# Stepwise replacements in a nanobody designed against a DUF3846 protein

The target was a DUF3846 domain-containing protein from Actinomycetes.

Target sequence: MSNLFRAVTIDVDGNAEAVQWDTTTGTLTHLQQAVGGLVDLVALHEHVTMWVNDEGIVKGMPMNIVATSIARGFGFTHQPYFGTAVFTGGGDEEGETLGLSEQHVEALMNLARLAQLQLA

Starting nanobody, numbered sequentially along the chain: EVQLVESGGGLVQAGGSLRLSCAASGSIFSRHPRRWYRQAPGKQRELVASITYRGITYYVDSVKGRFTISRDNAENTLYLQMNSLKPEDTAVYYCWDKEGAQGLTEYWGQGTQVTVSS

Computed backbone of the complex, before any changes:
């Protein structure tokens, strides 16, 4: 019985990647490794959470134009976001981070592609 | 004007416990990580613990298993439960908050002194 956890990573160059993590021991290590440090979250939707490096601005990470565009599409238009972004599902009743559904992975990959095309 | 006010510090014997609180006043709404830092005399200020809005925690190694950070989002209050205190935990403890994700605007409390006698 596998414990596969679906996420989407989008780096500062706009490269989107669908990933599957083994989260038997939790999700935090994967999130921290992907963003390069302590994590901050933006709850974009009940079933979609965006994770970024908590210190992305202080550490001088580049603006993530694609992730910022996606967040704006969810109505988060008040700030840009910096560094690699990771997208997961929402939280369960115990506060644990859930993986994305296959449908949400596909939707996020399409949104990333569209945002990248608009930059070109 | 946003102000953070720490409380709960004091003098305690080694092995004892303290619970720090940080109340926010003013128009602050934080859906982003909140933190406790500490600074011992003659030392640089160091991160102690961090907690996200959804309750995901991080601790520096020296306090893991002994300290518990928590937050009450409805009351806009941050807590640090400190158990099994050691003399090396002696420091001024500061709460930290931010406005906006990724550290766009930072707020600091005035600090509360924790002194652990051996």
């Amino acid at each position: 019985m596998s414990n596969l956890f679906r996420a989407v990573t989008i780096d500062v160059d706009g490269n989107a990647e669908a990933v599957q993590w083994d989260t038997t021991t939790g999700t935090l290590t994967h999130l921290q490794q992907a963003v390069g440090g302590l994590v901050d979250l933006v709850a974009l939707h009940e079933h979609v959470t965006m994770w970024v490096n908590d210190e992305g601005i202080v550490k001088g990470m580049p603006m993530n134009i694609v992730a910022t565009s996606i967040a704006r599409g969810f109505g988060f238009t008040h700030q840009p976001y910096f560094g690699t972004a990771v997208f997961t599902g929402g939280g369960d009743e115990e506060g644990e981070t859930l993986g994305l559904s296959e449908q949400h992975v596909e939707a996020l990959m399409n949104l990333a592609r569209l945002a990248q095309l608009q930059l070109a | 004007e946003v102000q953070l006010v720490e409380s709960g510090g004091g003098l305690v014997q080694a092995g004892g416990s303290l619970r720090l609180s940080c109340a926010a006043s003013g128009s602050i709404f934080s859906r982003h990580p909140r933190r406790w830092y500490r600074q011992a005399p003659g030392k640089q200020r160091e991160l102690v613990a961090s907690i996200t809005y959804r309750g995901i925690t991080y601790y520096v190694d020296s306090v893991k298993g002994r300290f518990t950070i928590s937050r009450d989002n409805a009351e806009n209050t941050l807590y640090l439960q400190m158990n099994s205190l050691k003399p090396e935990d002696t420091a001024v403890y500061y709460c930290w908050d931010k406005e906006g994700a990724q550290g766009l605007t930072e707020y600091w409390g005035q600090g509360t002194q924790v002194t652990v006698s051996s």

All complexes were modeled and all binding outcomes predicted from them, so neither was measured.

1. The replacements R31K, H32F and A101M together came out behind the starting nanobody in the prediction. Binder Arg31 had only grazed target Asp40 and Leu41, whereas its CDR1 neighbor His32 had rested on Asp40 and hydrogen-bonded to it. In CDR3, Ala101 had lain against target Tyr81, with a backbone hydrogen bond to Gln79. The variant could not be placed reliably on the target. Phenylalanine cannot reproduce histidine's side-chain hydrogen bond, but no single replacement could be blamed, and the start remained the parent sequence.

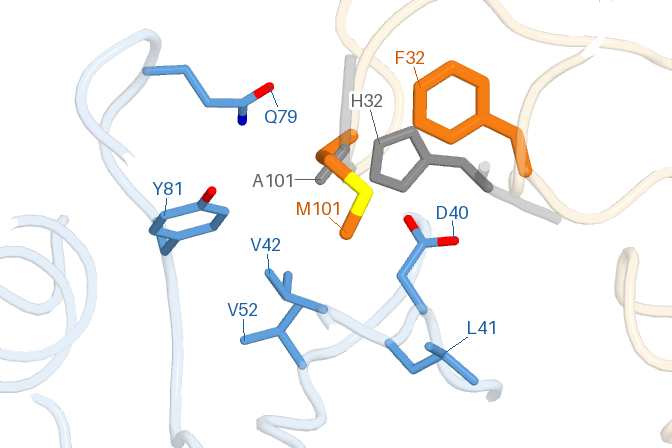
A101M and H32F near target Asp40, Leu41, Gln79 and Tyr81, with old side chains in gray, new ones in orange and target residues in blue. Each close-up shows one of several predicted models, with close polar atoms joined by dashes; some don't hold up in repeat predictions, and the text doesn't count them.

2. S50R, in CDR2, was expected to reduce affinity and was discarded. Binder Ser50 had made no lasting contact with the target, yet with arginine there the model found no dependable binding arrangement. A long, charged side chain may have been hard to accommodate where serine had fitted.

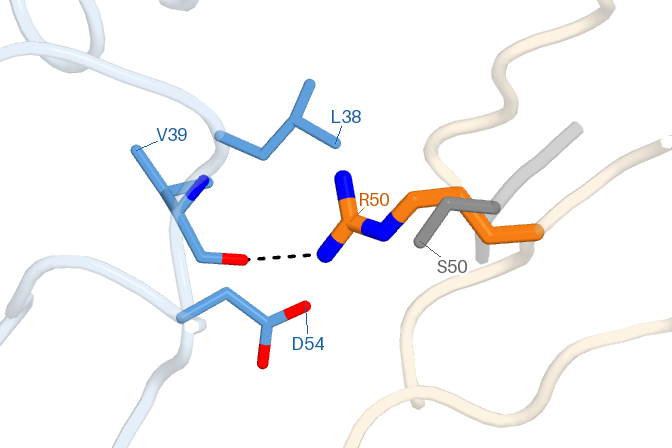
S50R with target Leu38, Val39 and Asp54.

3. With R34K in CDR1, the nanobody came out ahead in the prediction and became the parent sequence. Neither arginine nor lysine at binder position 34 touched the target consistently, so the contacts did not explain the gain. The replacement preserved the positive charge and may have acted within the nanobody itself.

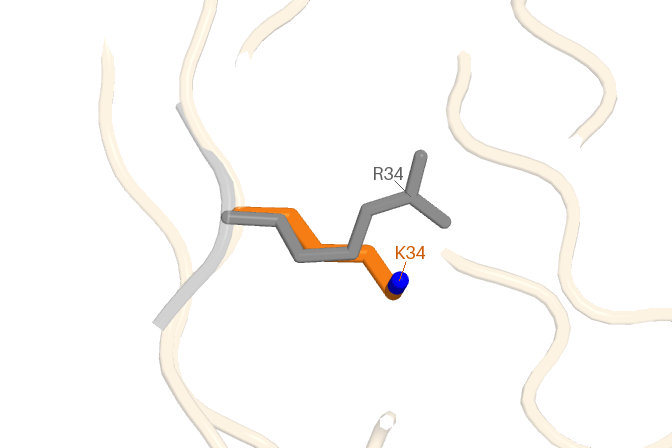
R34K, with no target residue near enough to be drawn.

4. L104T was expected to hurt binding and was not kept. Binder Leu104, in CDR3, had leaned on target Ile57 and Gln79. Threonine is shorter and more polar, so it might have covered that surface less well, but the modeled complex was too uncertain to show this.

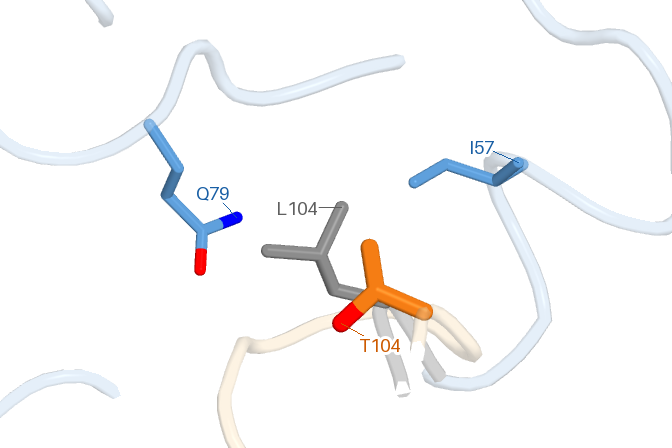
L104T beside target Ile57 and Gln79.

5. The combination of H32N, I56L and L104T also fell behind the parent sequence in the prediction. Binder Asn32 only brushed target Asp40, without the hydrogen bond histidine had made. Leu56, in CDR2, met target Leu28 and Trp51 just as isoleucine had, while Thr104 kept the contact with Ile57 but not with Gln79. Elsewhere, binder Pro33 drew away from target Asp54, and binder Ala101 from target Tyr81. This thinner interface plausibly explained the setback, and the set was rejected.

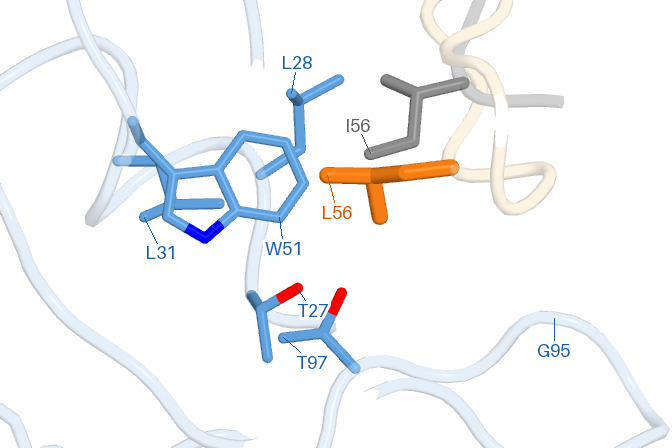
I56L among target Thr27, Leu28, Leu31 and Trp51.

6. A101L, Q102L and G103R, all in CDR3, were together expected to reduce affinity greatly and were dropped. Binder Gln102 had nestled against target Val52, Ile57 and Phe82, hydrogen-bonding to the backbone of Asn53 and Phe82 and, through a backbone bond, to Asp40. It was flanked by Ala101, against target Tyr81, and Gly103, at the fringe of target Asp54. No trustworthy complex emerged for the variant. Leucine lacks glutamine's bonding amide, although the added bulk on either side could equally have disrupted the loop.

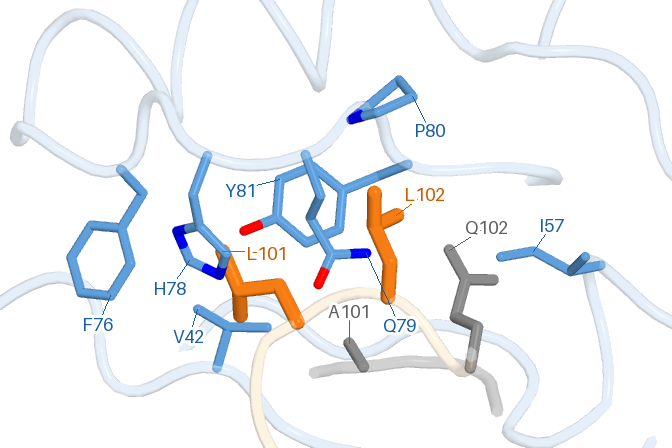
Q102L and A101L, laid onto the earlier design's pose, near target Val42, Ile57, Gln79 and Tyr81.

7. On its own, H32N came out far behind in the prediction, and histidine stayed. Binder His32 had both covered target Asp40 and hydrogen-bonded to it, and the asparagine variant had no reliable placement. Since asparagine can also donate hydrogen bonds, polarity alone seemed insufficient, and the reach and shape of the imidazole ring probably mattered. The same replacement had done less harm in the combination of step 5, suggesting that its cost depended on context.

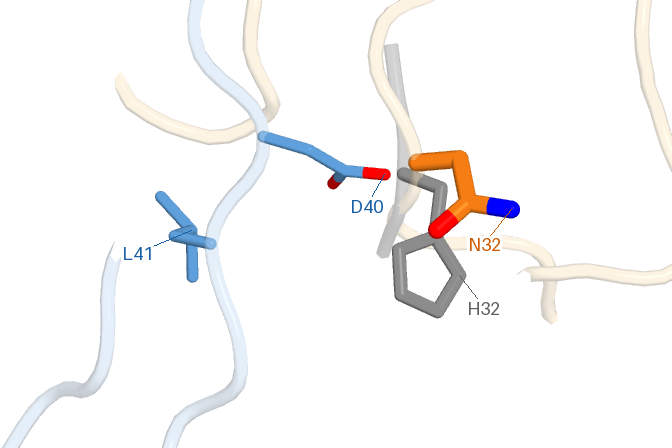
H32N, laid onto the earlier design's pose, beside target Asp40 and Leu41.

8. P33S, T57A and L104T together were expected to enhance affinity greatly, and all were carried into the new parent sequence. Binder Pro33 had simply rested on target Asp40 and Asp54. Ser33 still lay against Asp40, but added a backbone hydrogen bond to it and a hydrogen bond to Asp54. Binder Ala57, like threonine before it, scarcely reached target Leu28, and Thr104 retained only the contact with target Ile57. Binder Gln102 gave up its backbone bond to Asp40. Because proline lacks a backbone NH, replacing it supplied a donor suited to this acidic patch. That was a plausible source of the gain, especially as L104T alone had been unfavorable, but P33S was not isolated.

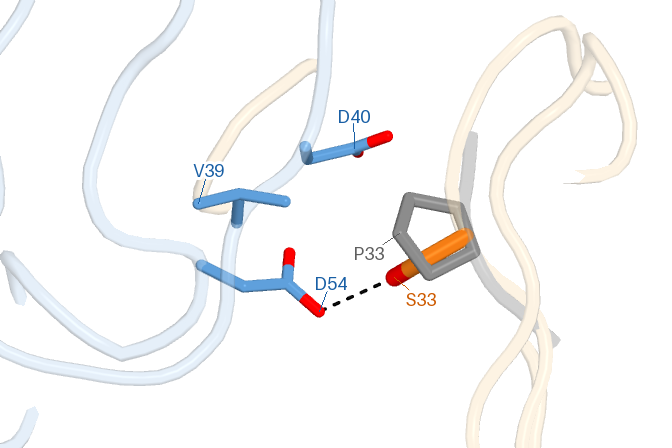
P33S with target Val39, Asp40 and Asp54.

9. The prediction put T52K far behind the parent sequence, and it was abandoned. Binder Thr52, in CDR2, had sat just within reach of target Val39, Asp40, Leu41 and Trp51. With lysine, the nanobody could not be positioned with any certainty. Despite the nearby acid, this largely hydrophobic spot probably had little room for a long, charged side chain.

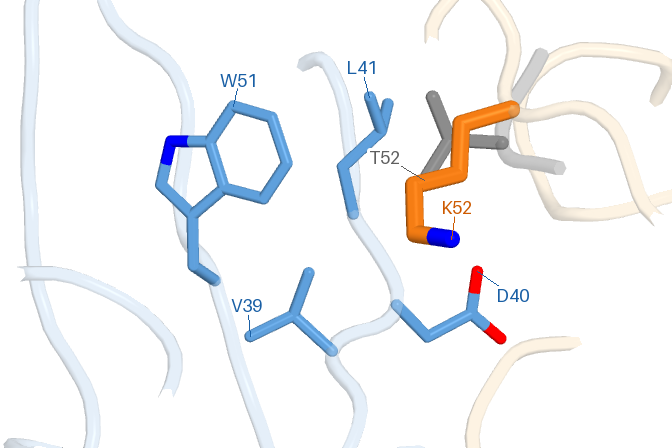
T52K facing target Val39, Asp40, Leu41 and Trp51.

10. K98V was expected to hurt binding severely, so lysine was retained. Binder Lys98, in CDR3, had formed salt bridges with target Asp40 and Asp54, whereas the short, uncharged valine made no sustained contact. Binder Tyr58 newly reached target Leu28, and binder Gln102 gained a contact with target Gly56 and a bond between its backbone and that of Ile57. These additions apparently could not make up for removing a positive charge from the paired aspartates.

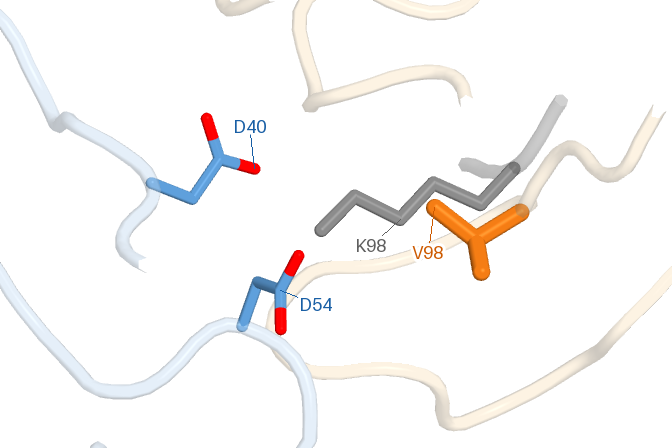
K98V with target Asp40 and Asp54.

11. I56L alone was expected to help, and it entered the parent sequence. Binder Leu56 lay against target Leu28 and Trp51, the same partners isoleucine had. Leucine branches farther from the backbone and may have fitted this hydrophobic surface more comfortably, though the contacts revealed no difference. Its presence in the unfavorable set of step 5 had thus been a poor guide to its effect here.

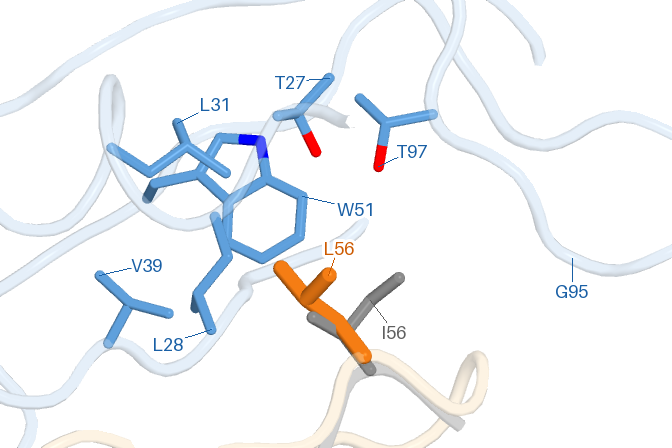
I56L near target Leu28, Leu31, Val39 and Trp51.

12. For S33L, a large reduction in affinity was expected, and the parent sequence stood. Binder Leu33 preserved the backbone hydrogen bond to target Asp40 and pressed against both Asp40 and Asp54, but lacked serine's hydrogen bond to Asp54. The likely difficulty was a bulky hydrocarbon crowding charged groups that favor water or polar partners.

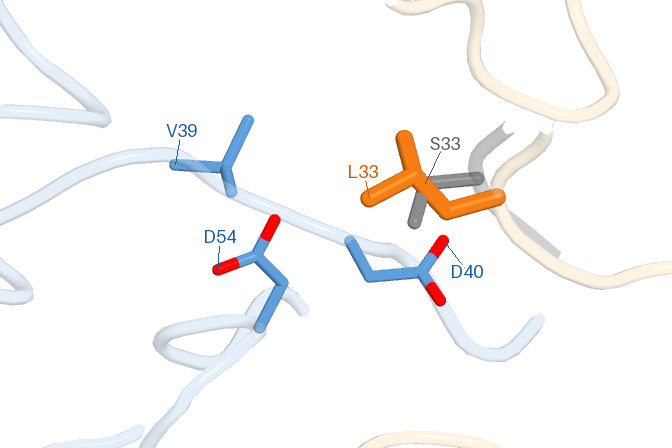
S33L against target Val39, Asp40 and Asp54.

13. A57N came out behind in the prediction and was set aside. At this CDR2 position of the binder, alanine and asparagine alike made only glancing contact with target Leu28, leaving the difference unexplained by the interface.

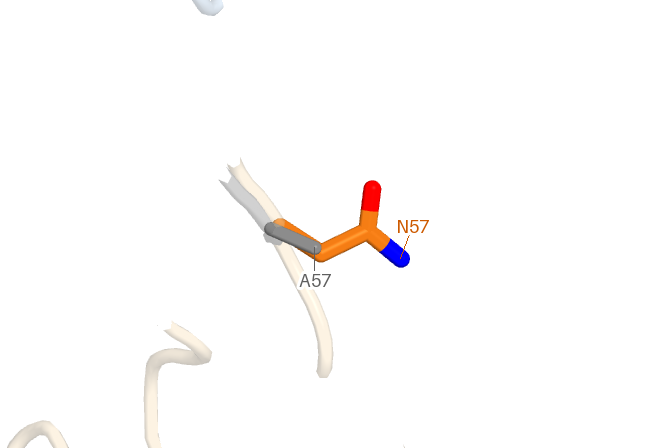
A57N, with no target residue close enough to appear.

14. R35M was expected to reduce affinity sharply and was not adopted. Binder Arg35, in CDR1, had held a salt bridge to target Asp54. Methionine lay against Leu38 and Asp54 but offered no charge, and binder Ser33 no longer rested on target Asp40. As in step 10, new contacts seemed a poor exchange for an ion pair at the acidic patch.

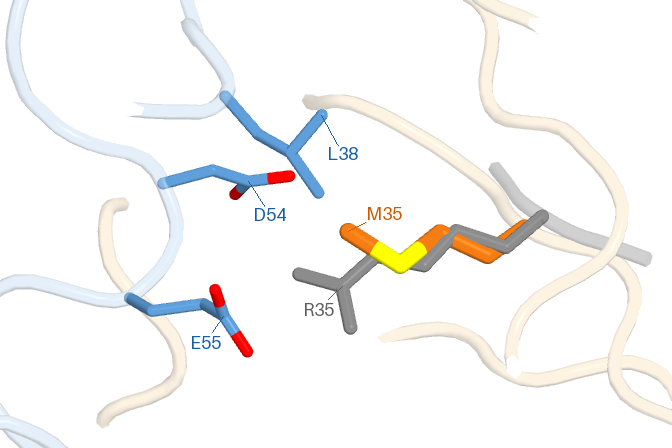
R35M near target Leu38, Asp54 and Glu55.

15. Made together, L56E, Y58I and G100F came out far behind in the prediction, and none was kept. Binder Leu56 had covered target Leu28 and Trp51, Tyr58 had lain on target Leu38, and Gly100 had just skirted target Gln79. The variant yielded no credible complex. Placing a carboxylate on a hydrophobic surface was a likely cost, but removing the tyrosine ring or enlarging the CDR3 glycine could also have contributed.

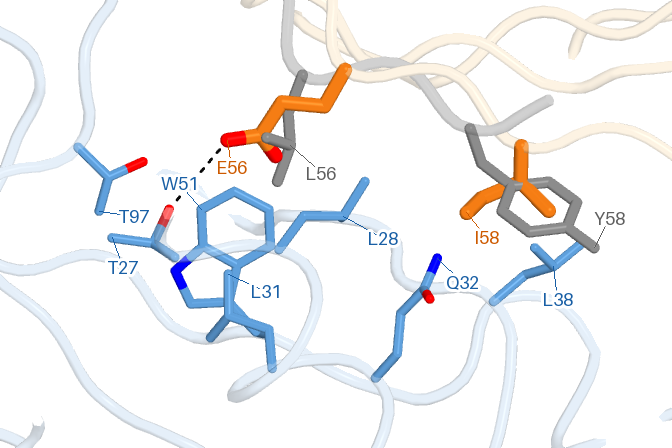
L56E and Y58I with target Leu28, Leu31, Leu38 and Trp51.

16. S33A came out about level with the parent sequence in the prediction, and serine remained. Binder Ala33 still rested on target Asp40 and kept the backbone hydrogen bond to it, while the bond to Asp54 disappeared. The serine hydroxyl therefore seemed dispensable. Taken with the proline and leucine variants, this suggested that the position called for a small residue with a free backbone NH.

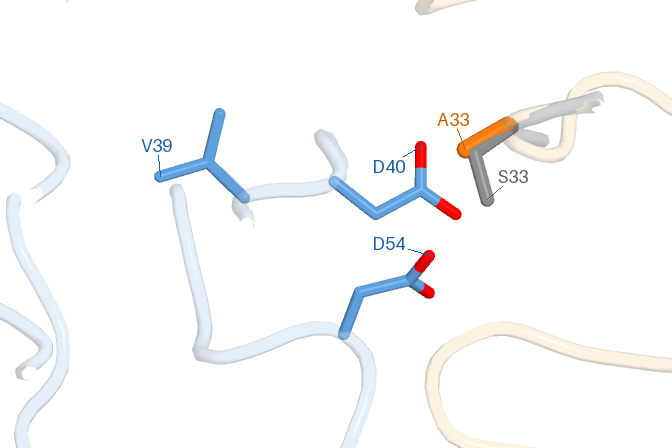
S33A beside target Val39, Asp40 and Asp54.

The best design overall was the one reached in step 11, carrying P33S, R34K, I56L, T57A and L104T. It came out far ahead of the start in the prediction, with a confidently modeled interface.

Final sequence: EVQLVESGGGLVQAGGSLRLSCAASGSIFSRHSKRWYRQAPGKQRELVASITYRGLAYYVDSVKGRFTISRDNAENTLYLQMNSLKPEDTAVYYCWDKEGAQGTTEYWGQGTQVTVSS

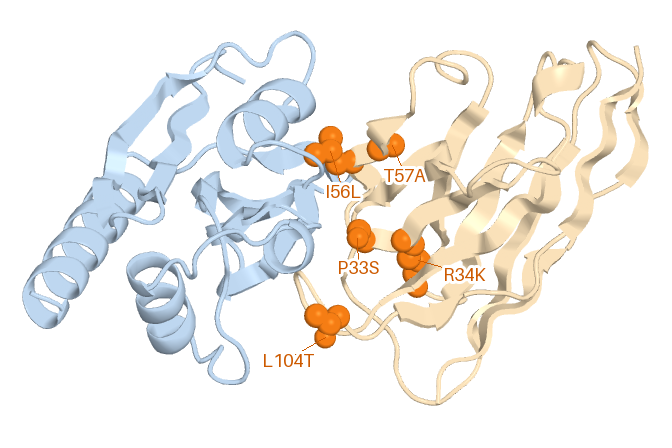
The whole final complex, with the target in pale blue, the binder in pale orange and the side chains that differ from the start as orange spheres.

The predictions favored, above all, a binder that complemented target Asp40 and Asp54. This meant positive side chains at binder positions 35 and 98, histidine at 32, and serine or alanine at 33. Beside this acidic patch, they favored leucine over isoleucine at binder position 56, against target Leu28 and Trp51.

Other contacts supported the final model, although their individual importance was not established. Binder Leu47 and Tyr58 covered target Leu38, and binder Arg54 lay along target Leu41, Gly90 and Gly91 while hydrogen-bonding to Thr49. In CDR3, Gln102 combined hydrophobic contacts with bonds to the backbone of target Asn53 and Phe82, Ala101 met target Gln79 and Tyr81, and Thr104 touched target Ile57.

The predictions disfavored trading the salt bridges for nonpolar side chains, shortening His32 to asparagine, adding hydrophobic bulk at binder position 33, and placing long basic residues at 50 or 52, where the compact serine and threonine were preferred.